Biochemist: How does an antibody grip a site that mixes exposed hydrophobic side chains with serines, asparagines and acids, largely on loops and strands? The target is a cyclophilin-like domain-containing protein from Lactobacillaceae.

Target sequence: MKKISIEVQGKLYLAELEESKVSNEIQEQLPLNLKLNRSGSNEYYNSLPKSIKATANGTSHVQPGYIYYFAGSNAFSLNFADLNISPYSVIEIGRIVDSSLIEVLINGPETIDIKITLL

Starting antibody Fv: VH: QVQLVQSGAEVKKPGASVKVSCKASGYKITDNAINWVRQATGQGLEWMGGMLARHNQAGYAQKFQGRVTMTTNTAISTAYMELSSLRSEDTAVYYCVREIFITVNGTEIIYSYPWGQGTLVTVSS VL: QSVLTQPPSASGTPGQRVTISCSGSSSNIGGYTVSWYQQLPGTAPKLLIYSDNKRPSGVPDRFSGSKSGTSASLAIGGLQSEDEADYYCAATGYSSDEGYVFGGGTRLTVL

Structural biologist: It has to cover the oily patches while giving buried polar groups hydrogen-bond partners. All structures and outcomes here are computed, so real binding may differ. Numbering runs sequentially along each chain, and each candidate is built on and compared with the reference, the best design so far.

Biochemist: Take heavy-chain G50A and H55M, both in CDR-H2. G50 grazes target Y88, while H55 hydrogen-bonds to target E43 and S73 and lies against Y45 and F70.

Structural biologist: Computed binding goes down sharply, and no reliable pose emerges. Methionine cannot reproduce histidine's side-chain hydrogen bonds, and alanine may crowd Y88, but either replacement could be responsible.

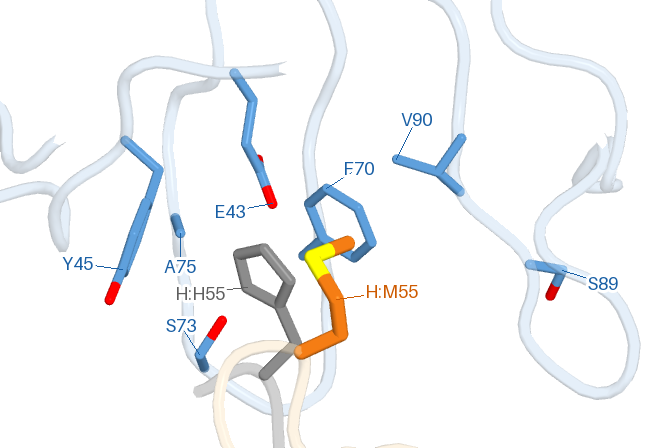
Heavy-chain H55M overlaid on the earlier pose near target E43, Y45, F70 and S73, with the old side chain gray, the new orange and target residues blue. In every panel, a dashed line is a polar contact in that particular model; some don't hold up in repeat predictions, and the text doesn't count them.

Biochemist: What about heavy-chain N56T alone? The asparagine rests on target G72 and hydrogen-bonds to its backbone.

Structural biologist: Predicted affinity is far lower, with no dependable placement. Shorter, branched threonine may miss that backbone or distort the loop carrying H55.

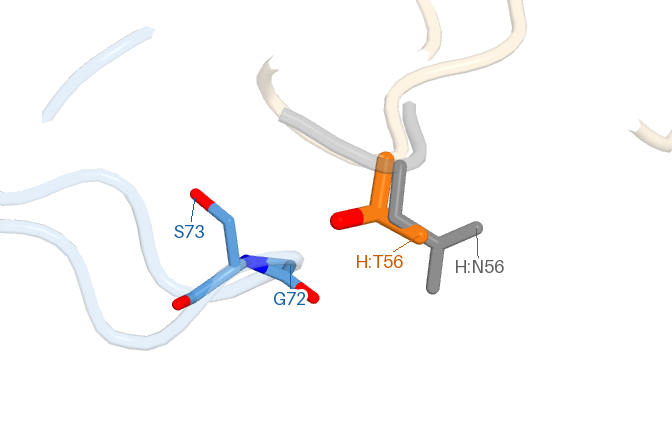
Heavy-chain N56T overlaid on the earlier pose beside target G72 and S73.

Biochemist: Next come heavy-chain N35Y and light-chain S96D, whose original residues just brush target Y88 and S86, respectively.

Structural biologist: The pair is expected to hurt. The tyrosine finds no lasting contact, and the aspartate only skims target S60, S86 and P87. Heavy-chain E108 also comes near target D82, so like charges may contribute.

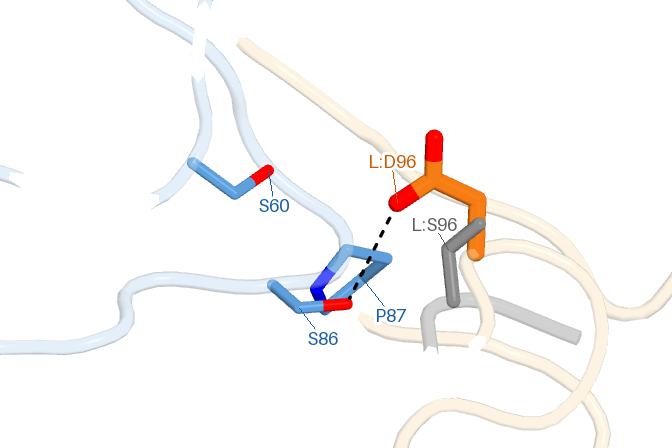
Light-chain S96D with target S60, S86 and P87.

Biochemist: And heavy-chain F101W, in CDR-H3? The phenylalanine sits against target L83.

Structural biologist: This candidate is predicted to bind more tightly and becomes the reference. Tryptophan packs against target I85 and Y88, and its backbone hydrogen-bonds to S41. The larger ring probably covers more of the hydrophobic patch.

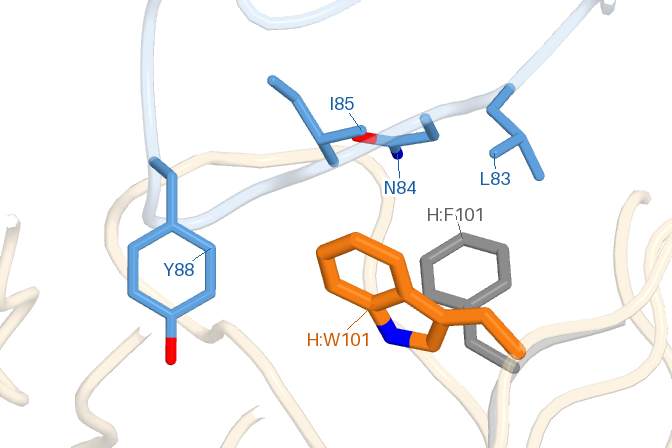
Heavy-chain F101W with target L83, N84, I85 and Y88.

Biochemist: How do heavy-chain A33I and I102G fare? A33, in CDR-H1, leans on target Y88, and I102 hardly reaches target S41.

Structural biologist: Computed binding goes down. Isoleucine still meets Y88, glycine skims target S41 and L83, and light-chain S96 gains a backbone hydrogen bond to target S86. These contacts don't explain the decline, though glycine might loosen CDR-H3.

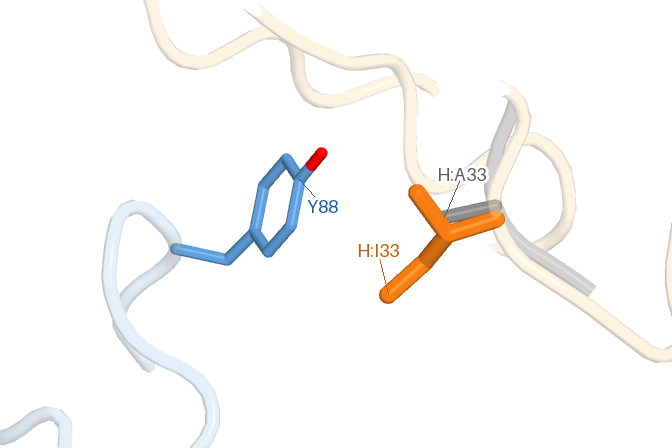
Heavy-chain A33I beside target Y88.

Biochemist: Consider light-chain G99A, in CDR-L3, where glycine makes glancing contact with target S86.

Structural biologist: Predicted affinity is essentially unchanged, so the reference stays. The methyl group settles against target S86 and P87, apparently fitting without adding much.

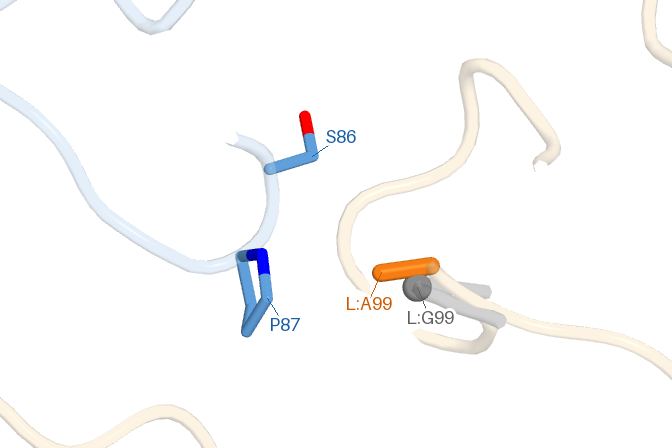
Light-chain G99A with target S86 and P87.

Biochemist: Now heavy-chain I102Q and G106I, with light-chain S96P. I102 grazes target S41, G106 has no regular partner, and S96 brushes target S86.

Structural biologist: Together they are expected to help, and all are carried forward. Their contacts are faint: glutamine with target S41 and L83, isoleucine with D82, proline with S86. Light-chain G93 gains a backbone hydrogen bond to target N84. Better loop shape is plausible, but no single replacement can be credited.

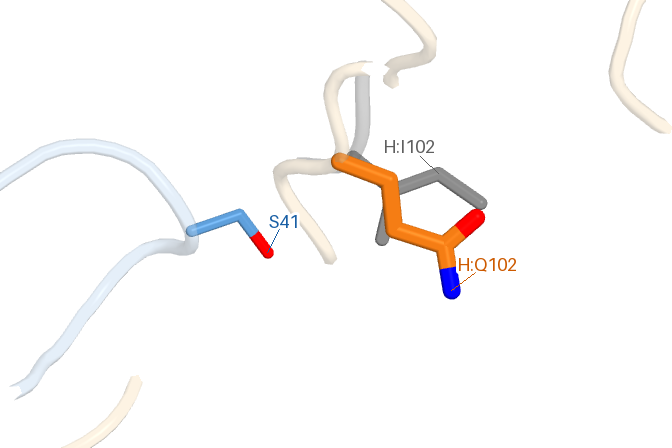
Heavy-chain I102Q beside target S41.

Biochemist: What of heavy-chain N35Y, H55K and W101H? N35 skims target Y88, and H55 sits among target E43, Y45, F70 and S73. W101 covers target L83, I85 and Y88, with a backbone bond to S41.

Structural biologist: This candidate is predicted to bind much more weakly, and its pose is uncertain. Lysine could pair with E43 but lacks histidine's flat ring, while histidine at 101 offers less hydrophobic surface. The tyrosine may share the blame.

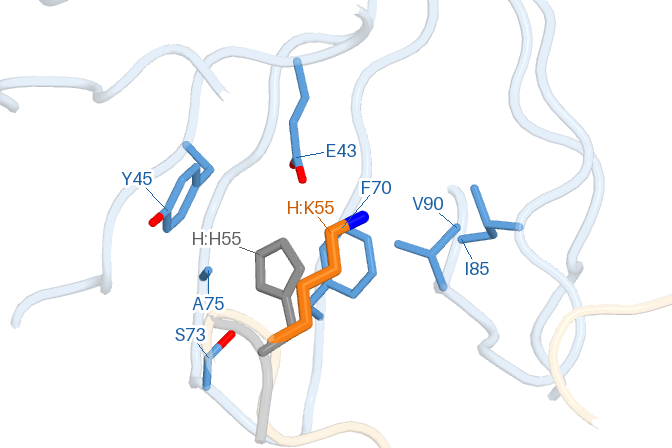
Heavy-chain H55K overlaid on the earlier pose near target E43, Y45, F70 and S73.

Biochemist: Then there are heavy-chain L52N and T103V. L52 presses on target Y88, and T103 on target A81.

Structural biologist: Computed binding drops steeply, leaving no trustworthy pose. A polar amide is probably a poor substitute for leucine against that ring, although valine's effect cannot be separated.

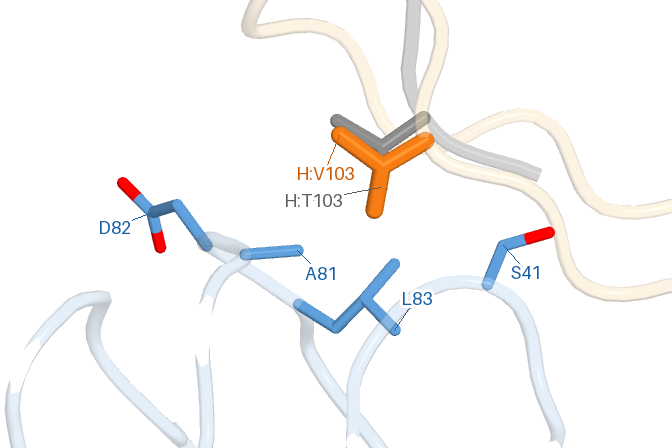
Heavy-chain T103V overlaid on the earlier pose near target S41, A81, D82 and L83.

Biochemist: Suppose heavy-chain T103L comes with light-chain T92R. The first threonine rests on target A81, and the second barely meets target N84.

Structural biologist: Predicted affinity holds about level, and neither is kept. Leucine reaches target L83, while arginine lies along N84 and hydrogen-bonds to the S86 backbone. Heavy-chain N56 regains its bond to target G72. However, heavy-chain W101 loses target S41 and Y88, and light-chain G93 loses N84, so gains and losses may cancel.

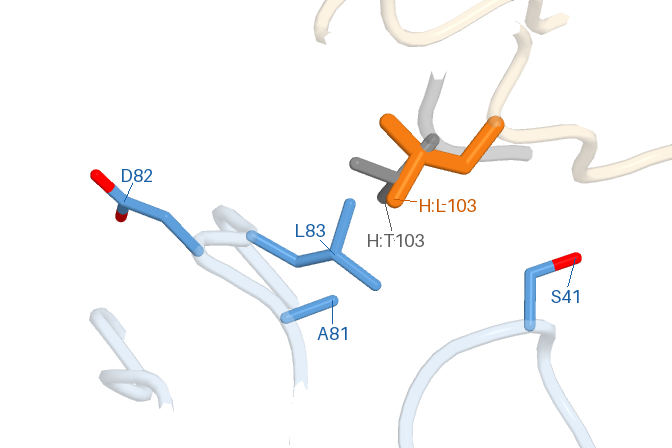
Heavy-chain T103L with target S41, A81, D82 and L83.

Biochemist: And heavy-chain I110V? The isoleucine only brushes target N84.

Structural biologist: Computed binding hardly moves, so isoleucine stays. Valine has no consistent target contact, suggesting there is little to lose here in this reference.

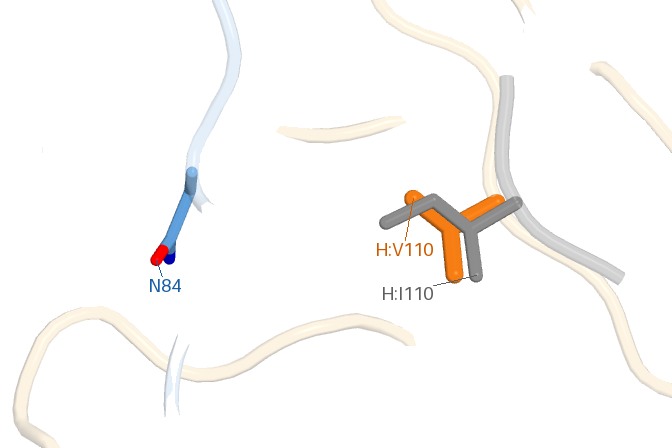
Heavy-chain I110V near target N84.

Biochemist: How about heavy-chain E108V with light-chain G99A? E108 lies against target L83 and N84 and hydrogen-bonds to the N84 backbone. G99 now has no stable contact.

Structural biologist: Predicted affinity is higher, making this the reference. Valine keeps L83 and alanine meets target S86 and P87, though the bonds from the glutamate and light-chain G93 to N84 disappear. Removing an acid near target D82 may help. G99A alone is neutral in an earlier reference, which points toward valine without isolating it.

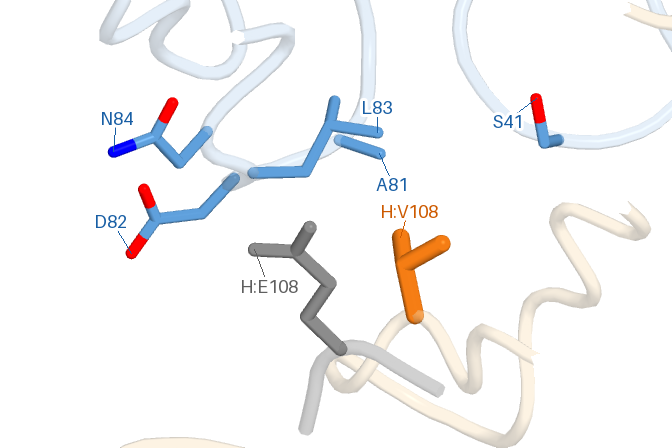
Heavy-chain E108V with target S41, A81, D82, L83 and N84.

Biochemist: Take heavy-chain G50R, G59S and T103L. Both glycines graze target Y88, and G59 also P87. T103 now sits against target S41 and hydrogen-bonds to its backbone.

Structural biologist: The combination is expected to hurt badly, with no credible pose. Leucine at 103 is tolerated alongside light-chain T92R, so suspicion falls on the glycine positions, where side chains may not fit.

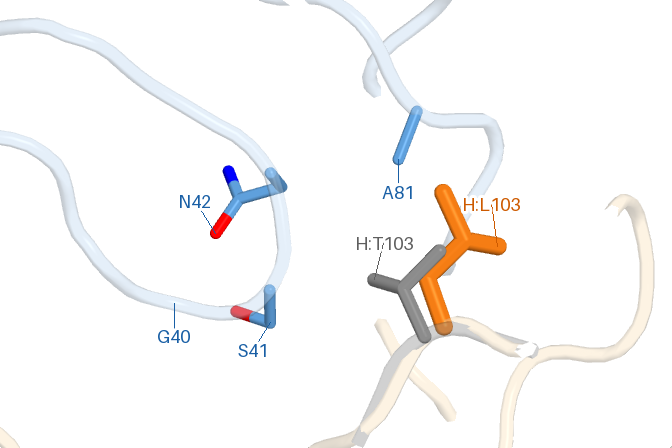
Heavy-chain T103L overlaid on the earlier pose near target G40, S41, N42 and A81.

Biochemist: What happens with heavy-chain A33P and T103L? A33 rests on target Y88, and T103 has that bond to target S41.

Structural biologist: Computed binding goes up, and both are kept. Proline stays against Y88, while leucine gives up the bond and lightly touches target S41, F80, A81 and I106. Heavy-chain V108 gains packing on target S41 and a backbone-to-backbone bond with D82, and heavy-chain I110 meets target L83. CDR-H3 seems to settle more closely, though either replacement could drive that.

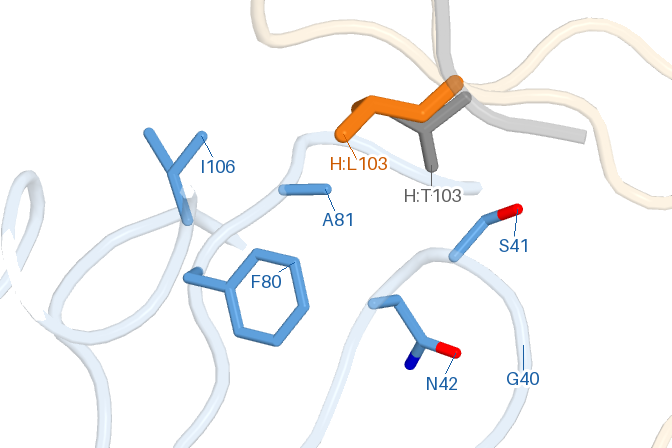
Heavy-chain T103L with target S41, F80, A81 and I106.

Biochemist: Which design is best overall?

Structural biologist: That last candidate, which has a confidently modelled interface and is predicted to bind far more tightly than the start. It carries heavy-chain A33P, F101W, I102Q, T103L, G106I and E108V, plus light-chain S96P and G99A.

Final sequence: VH: QVQLVQSGAEVKKPGASVKVSCKASGYKITDNPINWVRQATGQGLEWMGGMLARHNQAGYAQKFQGRVTMTTNTAISTAYMELSSLRSEDTAVYYCVREIWQLVNITVIIYSYPWGQGTLVTVSS VL: QSVLTQPPSASGTPGQRVTISCSGSSSNIGGYTVSWYQQLPGTAPKLLIYSDNKRPSGVPDRFSGSKSGTSASLAIGGLQSEDEADYYCAATGYSPDEAYVFGGGTRLTVL

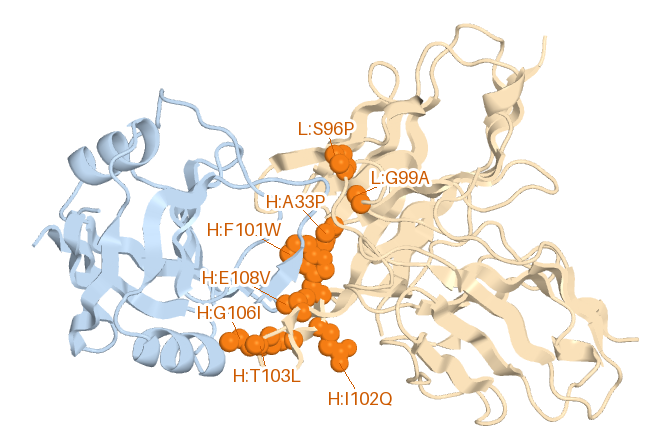
The final complex, with the target pale blue, the binder pale orange and side chains that differ from the start as orange spheres.

Biochemist: So what does this target want from a binder?

Structural biologist: The predictions favor surrounding target Y88 with heavy-chain P33, L52 and Q57, plus backbone hydrogen bonds from heavy-chain G50 and M51. Target E43 suits a salt bridge from heavy-chain R54 and a hydrogen bond from heavy-chain H55, whose ring meets target Y45 and F70. Heavy-chain K28 pairs with target E110.

Around target L83 and I85, they favor a large aromatic at heavy-chain 101, supported by aliphatic residues at 106, 108 and 110, with backbone bonds to target D82. Heavy-chain W47 and light-chain A99 cover target P87, while light-chain Y32 and G93 hydrogen-bond to target N84.

They argue against threonine at heavy-chain 56. Less certainly, since those replacements come in groups, they disfavor replacing heavy-chain H55, enlarging the glycines at 50 and 59, making 52 polar, putting tyrosine at 35, or bringing an acid near target D82.